Designing a minibinder against a bacterial radical SAM protein

A lysine stands out among the leucines near the N terminus of this bacterial radical SAM protein, a long, charged side chain on a helical stretch that offers plenty of hydrophobic surface. That stretch is the site for a 65-residue minibinder. Every structure and binding effect described here is a model's prediction, and none is an experimental finding.

Target sequence: MLDTILHKAMSLRWSLYQKLETDLHELRYFFWETTRLCNLNCIHCGSDCSKDHTVTGLGAEVVIDTFTKIAAAHDPAKIMVVMTGGEPLVRPDLFPILESIGQLGFKMGMVTNGYTLDATMANRLARVGITSIVVSLDGAKADHDWLRNREGSYERATSALRHLVAAGIPIVEAITCVTPRTAEHLEEIYEIVKGTGALYWRVFNIFPIGRAAHNEAVLLTPEQFVGVVKSMELLRARGKKEGMEVNLSEEGFLGWDHESKTRTTPYFCRAGVNIAGLMADGTIAACPNLPAWMGQGNILTDDFNEVWKHRYQIFRDRAWMGKGKCQGCDQFSVCQGNSLHVWDPDKEGPVWCHYDILHPNSGEPRDQ

Starting binder sequence: MDEVELIFLLLDLLVDFFFDHVKKVELDIDDDLSVYVKQDDDDDDELTVTVRYKGKTRTRIFKRR

Here is the predicted structure of the unmutated complex.
Amino acid sequence: MLDTILHKAMSLRWSLYQKLETDLHELRYFFWETTRLCNLNCIHCGSDCSKDHTVTGLGAEVVIDTFTKIAAAHDPAKIMVVMTGGEPLVRPDLFPILESIGQLGFKMGMVTNGYTLDATMANRLARVGITSIVVSLDGAKADHDWLRNREGSYERATSALRHLVAAGIPIVEAITCVTPRTAEHLEEIYEIVKGTGALYWRVFNIFPIGRAAHNEAVLLTPEQFVGVVKSMELLRARGKKEGMEVNLSEEGFLGWDHESKTRTTPYFCRAGVNIAGLMADGTIAACPNLPAWMGQGNILTDDFNEVWKHRYQIFRDRAWMGKGKCQGCDQFSVCQGNSLHVWDPDKEGPVWCHYDILHPNSGEPRDQ
Amino acid sequence: MDEVELIFLLLDLLVDFFFDHVKKVELDIDDDLSVYVKQDDDDDDELTVTVRYKGKTRTRIFKRR
Repeated sequence: MLDTILHKAMSLRWSLYQKLETDLHELRYFFWETTRLCNLNCIHCGSDCSKDHTVTGLGAEVVIDTFTKIAAAHDPAKIMVVMTGGEPLVRPDLFPILESIGQLGFKMGMVTNGYTLDATMANRLARVGITSIVVSLDGAKADHDWLRNREGSYERATSALRHLVAAGIPIVEAITCVTPRTAEHLEEIYEIVKGTGALYWRVFNIFPIGRAAHNEAVLLTPEQFVGVVKSMELLRARGKKEGMEVNLSEEGFLGWDHESKTRTTPYFCRAGVNIAGLMADGTIAACPNLPAWMGQGNILTDDFNEVWKHRYQIFRDRAWMGKGKCQGCDQFSVCQGNSLHVWDPDKEGPVWCHYDILHPNSGEPRDQ
Repeated sequence: MDEVELIFLLLDLLVDFFFDHVKKVELDIDDDLSVYVKQDDDDDDELTVTVRYKGKTRTRIFKRR
């Protein structure tokens, strides 16, 4: 009884916050997919990147012009530009572009597989002004090398984390793509991350997109997901005592009984609200790895600031997601249809509901 | 204290925030709870808050303070 009214009050507060943030739609994170070329051929790659991909990225002049215009319309000191892609470090002209972005006043971060990231590269990233780096580390050696489809990737990823810490980069984060092979081994991964000196660790579920769409070996069962949530609650509490921030990634609403135990802030999908992206083919997007139909324009024909101001309607009003499984859901005011990465247009609903998995029989219809 | 009164007490903690940031908002939380907040069109110092809870509707007017 009291728990029910407290959860309603939390939902009221968070829903208000979401509404106000959505109305303001202040740009805070801008993902730049630097290339679709990658030095690895990962089993789970959401963007289907490879060594042989034909989409190699936008020209430097187009990219710099885009950020110049963003800096003219927004406060760049409030925006983190995050370099992603296949693998940003394989792009030959990356560093001159980073210098230009930094000179415009943007904060800069990167997501990398770490394979080529030695001490020289780590120092170069620090000198150019990168303040936040995320390195993929998916498990112990056998599990990491399996998922990344490359022997030696584990040693390269752990070495990269150590080099980045030694280079003095303020935020060094490991990110783990949890799989059935690693779902019961998160404590081992915690110790590996802690041993690198990284102070941030994030865990996420694999989505059924890209290479992972048809590979059930990388997708968690509901029972495995429940176990992952419980492990993350324990490891996050341990991390608070040991000085490492541990988070379950923002993939779906878990319910108020789990949110504060697994995350620093409650679930809120900020795609198209505080997050935009520029894809390697010029697509103006709301977030990395979203399907093409969610694209909002193309930088080769559109002005990003006009797109940001006048489009993105499907992200800023998510009532269209209140169909099928989500129709009449008591959690919809906060959840807003869960992660966009699990939305199936053919089923008109998510293929995965985090809340239902954690609360069996909650909100379930009894008649068929 | 009934549950609607508790909801209004929690909303009272947000009154200054509503005055500063919100002209009008409707929050449909679930089947049991919805909240409608509107600043008066003629008096920027008045905030009308309507709470529907378990089929019952209650309205209060808050003053800027």

The lysine is target Lys8, and in the starting design it forms salt bridges with binder Asp30 and Asp32. The binder's first helix lies against target Ile5, Ala9, Leu12, Leu16 and Leu20, while its strands cover Lys8, Ser11, Leu12, Leu16 and Lys19. Each mutant is made from the best design so far, the incumbent, and compared with it. The starting design is the first incumbent.

1. L27A/I29E is expected to be a weaker binder than the incumbent. Both positions lie in the binder's first strand, where Leu27 rests on target Leu12 and Leu16, and Ile29 touches target Ser11 and Leu12 while its backbone hydrogen-bonds to Ser333. The mutant cannot be placed reliably on the target, so its contacts are unknown. Shrinking one hydrophobic side chain and charging another plausibly spoils the cover over the target's leucines, though the two effects cannot be separated. The starting design stays.

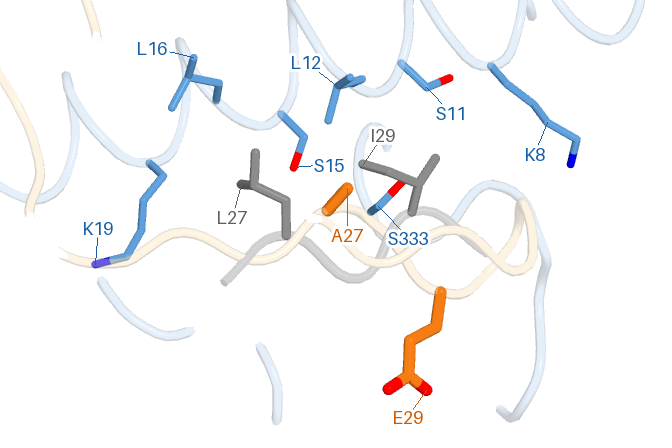
L27A/I29E laid onto the earlier pose near target Leu12, Leu16 and Ser333, with old side chains in gray, new ones in orange and target residues in blue. Only one of the repeated predictions is pictured each time, with dashes for its possible hydrogen bonds; only those that persist from model to model count as bonds in the text.

2. With I29L alone, the prediction is a weaker binder. Leucine is about as large and hydrophobic as the isoleucine that meets target Ser11 and Leu12, but it branches one carbon farther from the backbone. Again no trustworthy pose emerges, so contacts cannot explain the loss. The mutation is set aside.

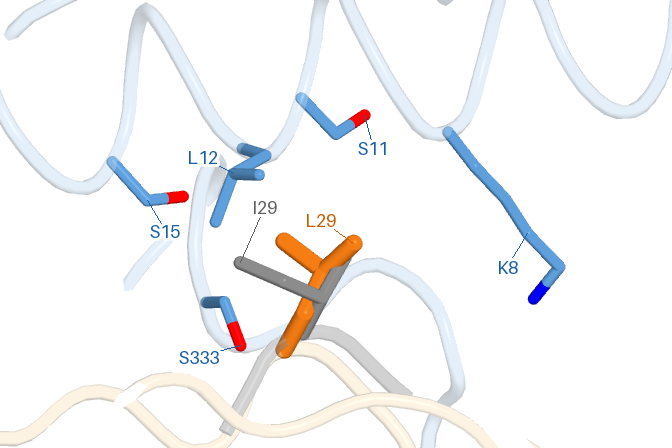
I29L with target Lys8, Ser11, Leu12, Ser15 and Ser333.

3. L10Q/F18L is expected to be a much stronger binder. In the binder's first helix, Leu10 touches only target Ala9, whereas Gln10 also lies against Met10 and Arg13 and hydrogen-bonds to that arginine. Glutamine suits such a spot, with methylene groups for packing and an amide oxygen that can accept a hydrogen bond. Farther along the helix, Phe18 rests on target Leu16, while the smaller Leu18 only grazes Leu16 and Leu20. Binder Ile7 gains contact with target Ala9, and binder Leu13 and Leu14 with Arg13, as binder Phe17, Leu27 and Ile29 give up some packing. This comparison cannot divide the credit between the mutations, and both pass into the new incumbent.

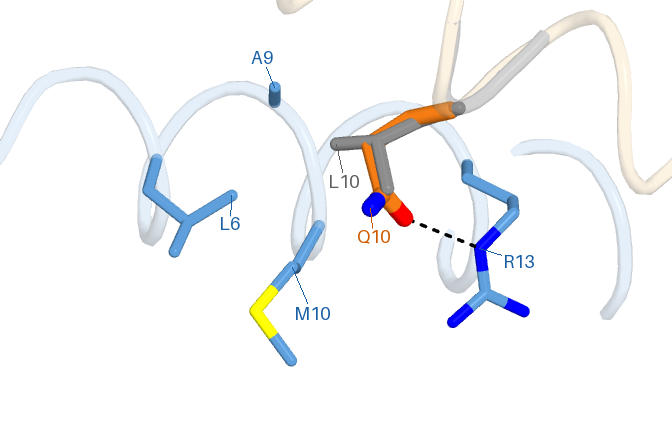
L10Q, with the old binder laid onto the new pose, beside target Leu6, Ala9, Met10 and Arg13.

4. A much weaker binder is predicted for I29R/D30Q. In the first strand, Arg29 keeps the contact Ile29 has with target Leu12 and adds hydrogen bonds to Ser15 and Ser333. Next door, however, the salt bridge from Asp30 to target Lys8 disappears, and the neutral Gln30 merely brushes target Asp330. Binder Ile7, Leu11 and Leu27 also lose packing. Removing a negative charge and adding a positive one near the lysine may cost more than the hydrogen bonds return, though neither mutation is tested alone. The incumbent stands.

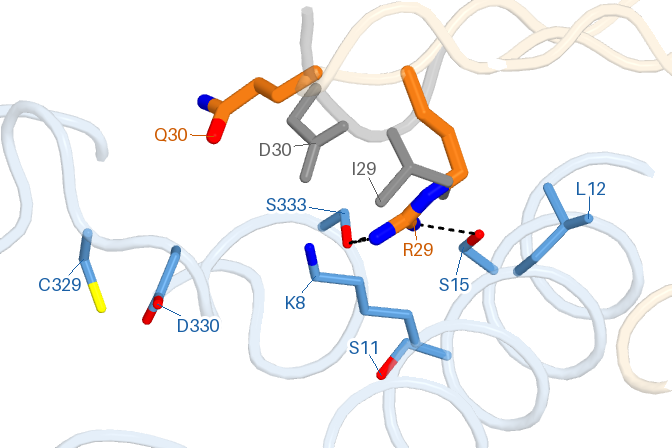
I29R/D30Q with target Lys8, Leu12, Ser15, Asp330 and Ser333.

5. Q10A is expected to be a far weaker binder. Alanine hardly reaches target Ala9 and gives up the glutamine's contacts with Met10 and Arg13, including the hydrogen bond. Binder Leu13 and Leu14 lose packing too, and the contacts regained by binder Leu18, Leu27 and Ile29 do not make up for it. This single mutation shows that Gln10 matters to the modelled interface, probably by anchoring the helix at target Arg13. Glutamine is retained.

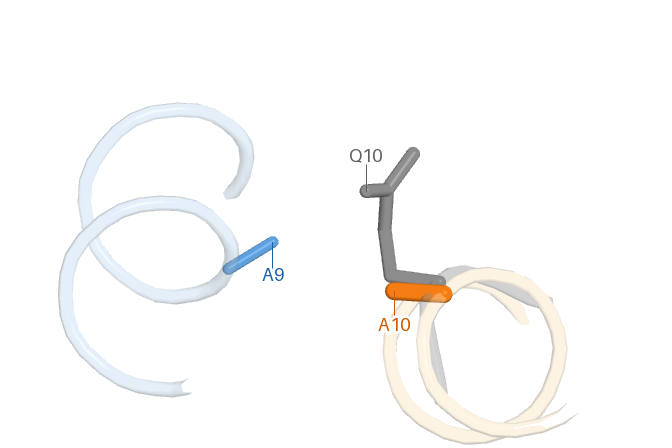
Q10A, with the old binder laid onto the new pose, beside target Ala9.

6. F17Y gives what is expected to be a stronger binder. Binder Phe17, in the first helix, lies against the target's Tyr17, Leu20 and Glu21. Tyrosine preserves this packing and adds a hydrogen bond to Glu21. The likely lesson is that an aromatic ring ending near a carboxylate can profit from a hydroxyl, which supplies a polar partner without sacrificing hydrophobic contact. This mutant becomes the incumbent.

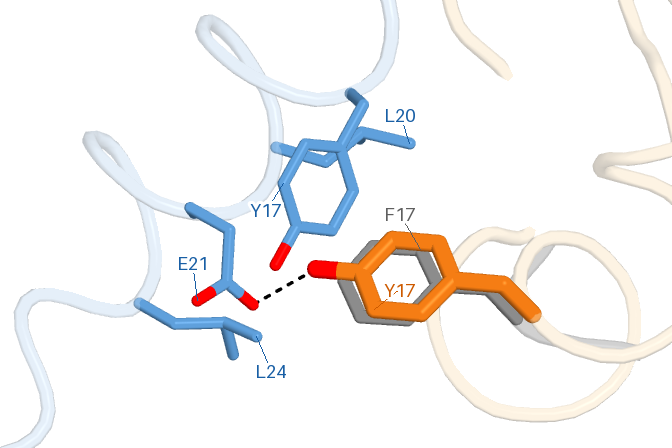
F17Y with target Tyr17, Leu20, Glu21 and Leu24.

7. For L6Y/Y53W, predicted binding is about the same as the incumbent's. Binder Leu6, early in the first helix, only skims target Leu2, Ile5 and Ala9, and tyrosine settles more fully against Leu2 and Ile5. In the third strand, Trp53 keeps the contact Tyr53 makes with target Ile5 and extends to Lys8. The larger rings touch more of the target for no net benefit, although opposing effects could be cancelling. Neither mutation is kept.

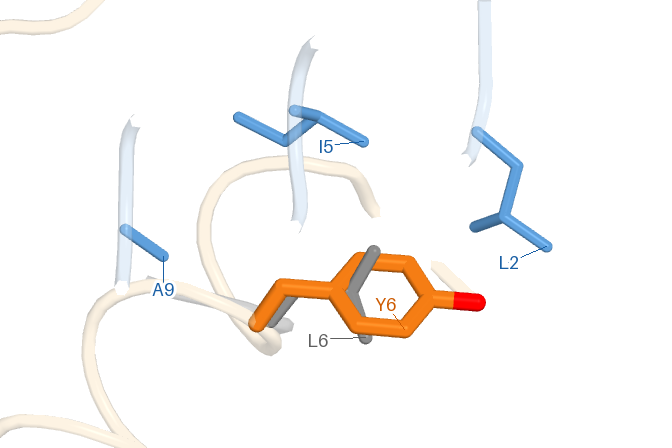
L6Y with target Leu2, Ile5 and Ala9.

8. L33W is expected to be a much weaker binder. Leu33, in the binder's second strand, sits against target Lys8 and Leu12, and tryptophan touches the same residues. The damage appears nearby, where binder Asp30 loses its salt bridge to Lys8 and binder Tyr53 loses contact with target Ile5. The bulky indole probably crowds a space that leucine already fills well. Leu33 remains.

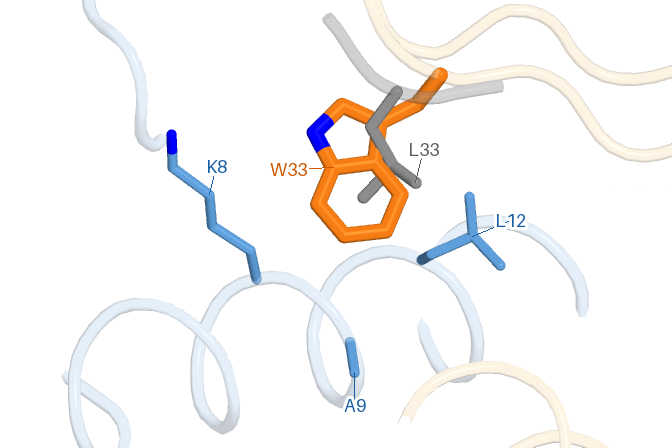
L33W with target Lys8, Ala9 and Leu12.

9. The model makes L6W a weaker binder. In place of binder Leu6 and its light touch at the start of the target helix, tryptophan packs against the target's Leu2, Ile5 and Leu6. These fuller contacts do not explain the decline, but they are a warning that touching more surface need not improve a design. The incumbent is unchanged.

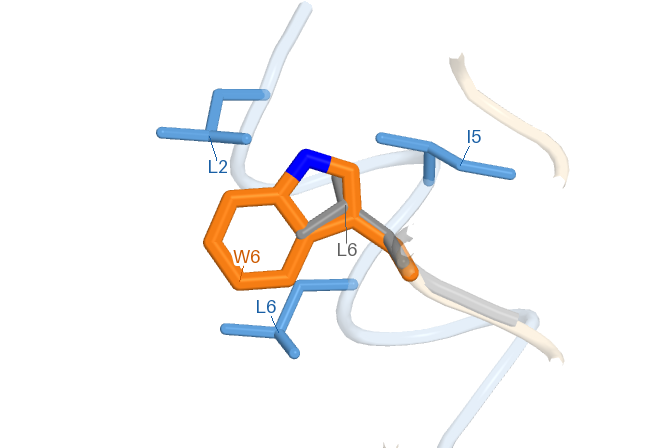
L6W with target Leu2, Ile5 and Leu6.

10. L27V is expected to be a weaker binder than the incumbent. Leu27, in the first strand, spans target Ser15 and Leu16, while valine keeps Leu16 but trades Ser15 for Lys19. Valine generally suits a strand, yet here it may be too short to cover the same part of the target helix. Leucine stays.

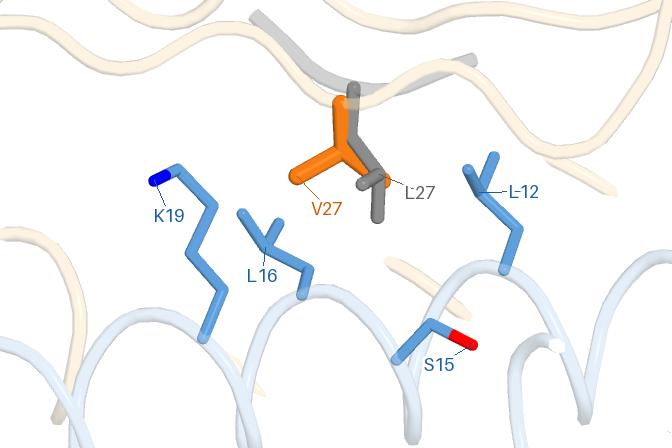
L27V with target Leu12, Ser15, Leu16 and Lys19.

11. I29L, now made in a binder carrying Gln10, Tyr17 and Leu18, is expected to be a stronger binder. In this setting Ile29 touches only target Leu12, whereas leucine reaches Lys8 and Ser11 as well. The same mutation lost ground in the starting design, so its value depends on the rest of the binder. One plausible reading is that the altered helix seats the strand where leucine's branching fits better. The mutant takes over as the incumbent.

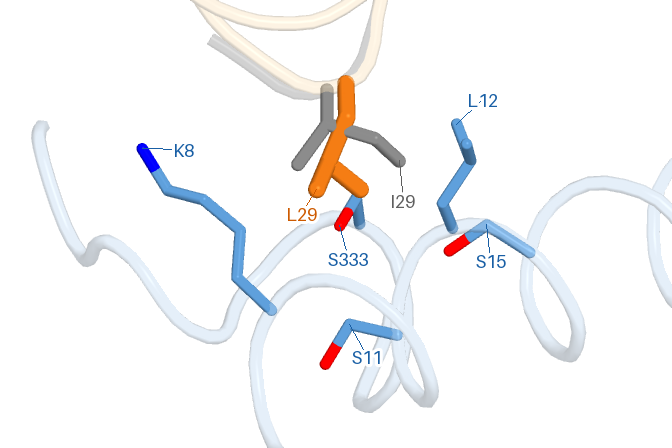
I29L with target Lys8, Ser11, Leu12, Ser15 and Ser333.

12. L6M leaves expected binding essentially unchanged. Binder Leu6 rests on target Ile5, and the more flexible methionine reaches the target's Leu6 as well, while binder Leu29 loses contact with Lys8. As with the aromatic residues tried here, extra contact at this end of the helix brings no advantage. The mutation is not carried forward.

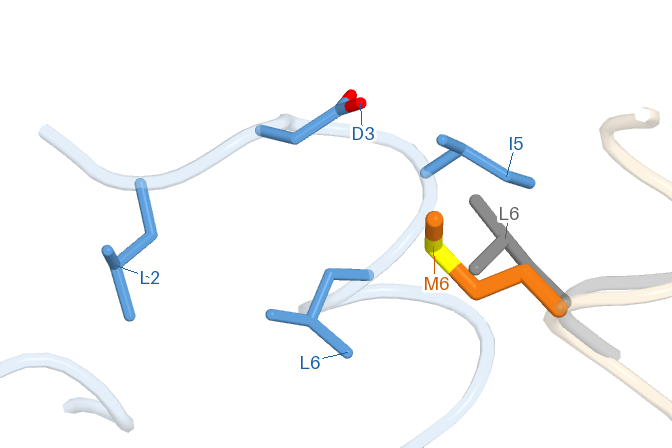
L6M with target Leu2, Asp3, Ile5 and Leu6.

13. L27Y is predicted to be neither a stronger nor a weaker binder. Tyrosine keeps the leucine's contacts with target Ser15 and Leu16, adds Leu12 and Lys19, and hydrogen-bonds to Ser15. Meanwhile binder Val25 loses its hold on Lys19, so part of the gain is simply borrowed from a neighbor. Taken with the valine result, this suggests that position 27 needs leucine's reach and gains little from more. The incumbent keeps Leu27.

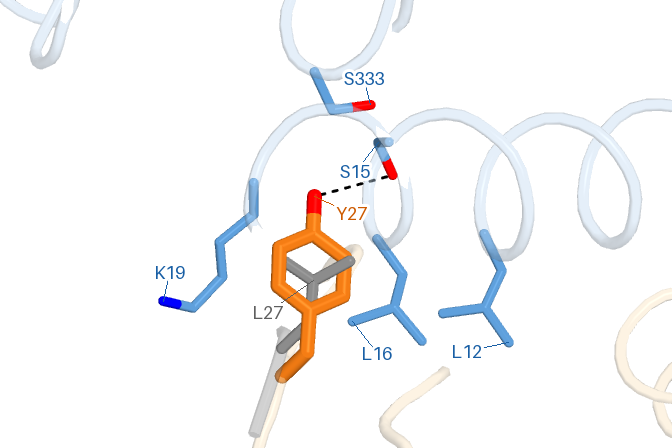
L27Y with target Leu12, Ser15, Leu16, Lys19 and Ser333.

14. V25I is expected to bind about as well as the incumbent. In the first strand, isoleucine meets the same target residues as valine: Leu16, Lys19 and Leu20. Around it, binder Leu18 gains contact with target Leu16, binder His21 replaces Val22 against Leu20, and binder Asp32 forms a salt bridge with Lys8. These rearrangements yield no net gain, and either branched hydrophobic residue seems adequate. Val25 is kept.

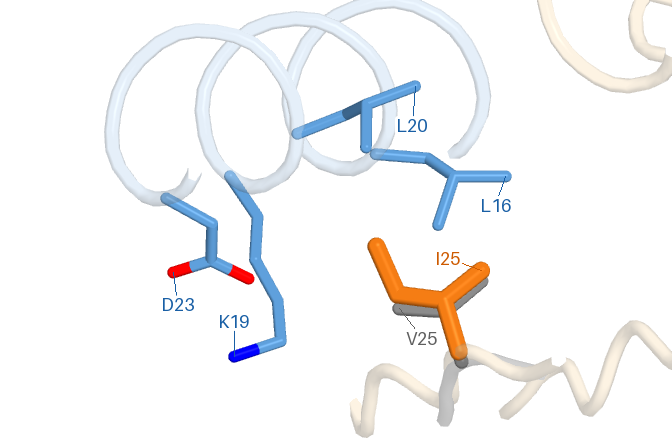
V25I with target Leu16, Lys19, Leu20 and Asp23.

15. D43N makes no appreciable difference to predicted binding. The position lies in a binder loop, where neither aspartate nor asparagine has a lasting contact with the target. Removing a charge away from the interface understandably does little, and the incumbent holds.

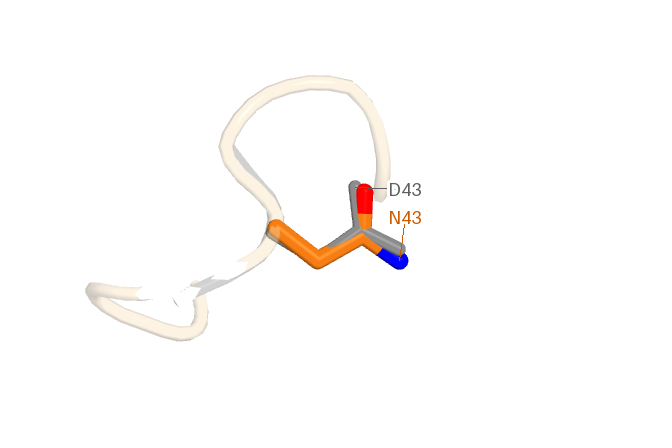
D43N, with no target residue close enough to be drawn.

16. From Y53Q, a far weaker binder is expected. Tyr53, in the third strand, leans on target Ile5, but glutamine makes no steady contact and the whole binder shifts. Binder Glu3 and Leu6 leave target Ile5, Ile7 leaves Ala9, and binder Leu6, Ile7 and Gln10 move onto target Leu12. The aromatic ring probably braces this end of the interface, a larger role than its modest contact suggests. Tyr53 stays.

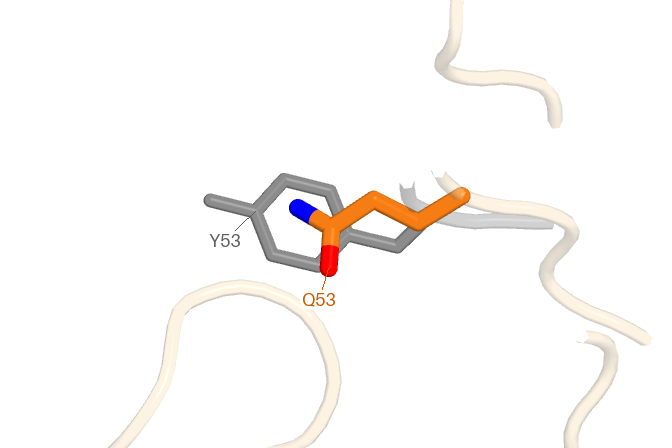
Y53Q, with the old binder laid onto the new pose and no target residue close enough to be drawn.

The best design overall is the incumbent from mutant 11, which carries L10Q/F17Y/F18L/I29L. It is expected to be a much stronger binder than the starting design, and its interface is predicted with confidence.

Final binder sequence: MDEVELIFLQLDLLVDYLFDHVKKVELDLDDDLSVYVKQDDDDDDELTVTVRYKGKTRTRIFKRR

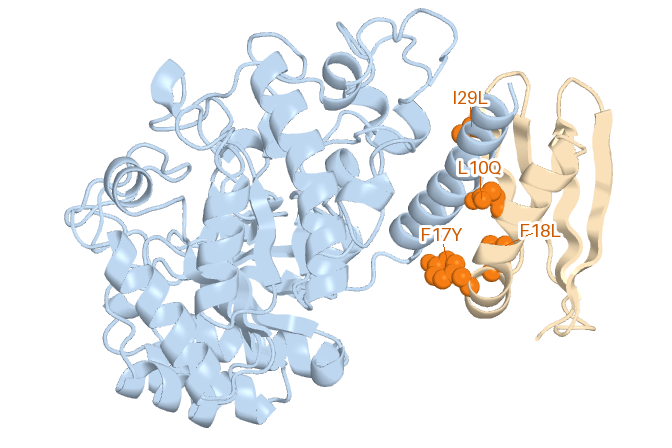
The final complex, with the target in pale blue, the binder in pale orange and the side chains that differ from the start as orange spheres.

Against this target, the predictions favor hydrophobic cover over Ile5, Leu12, Leu16 and Leu20, bordered by polar partners for the charged residues. On the binder's helix, they favor glutamine at position 10, bonded to target Arg13, and tyrosine at 17, packing on target Tyr17 and Leu20 while bonding to Glu21. Leu18 accompanies these, though its own contribution is untested. On the strands, they favor valine or isoleucine at 25, at least leucine's reach at 27, leucine at 33 and, once the helix carries its mutations, leucine at 29. An aromatic ring at 53 appears to steady the binder on target Ile5, and Asp30 is best left paired with target Lys8, since both mutants that lose this salt bridge fare much worse.

The predictions disfavor shortening positions 10 or 27, tryptophan at 6 or 33, and glutamine at 53. Charged residues at 29 also fare poorly, though they are only tried alongside other mutations. Extra bulk at 6, 25 or 27 brings no predicted gain, so an added contact seems most valuable when it suits its target partner and leaves the existing anchors in place.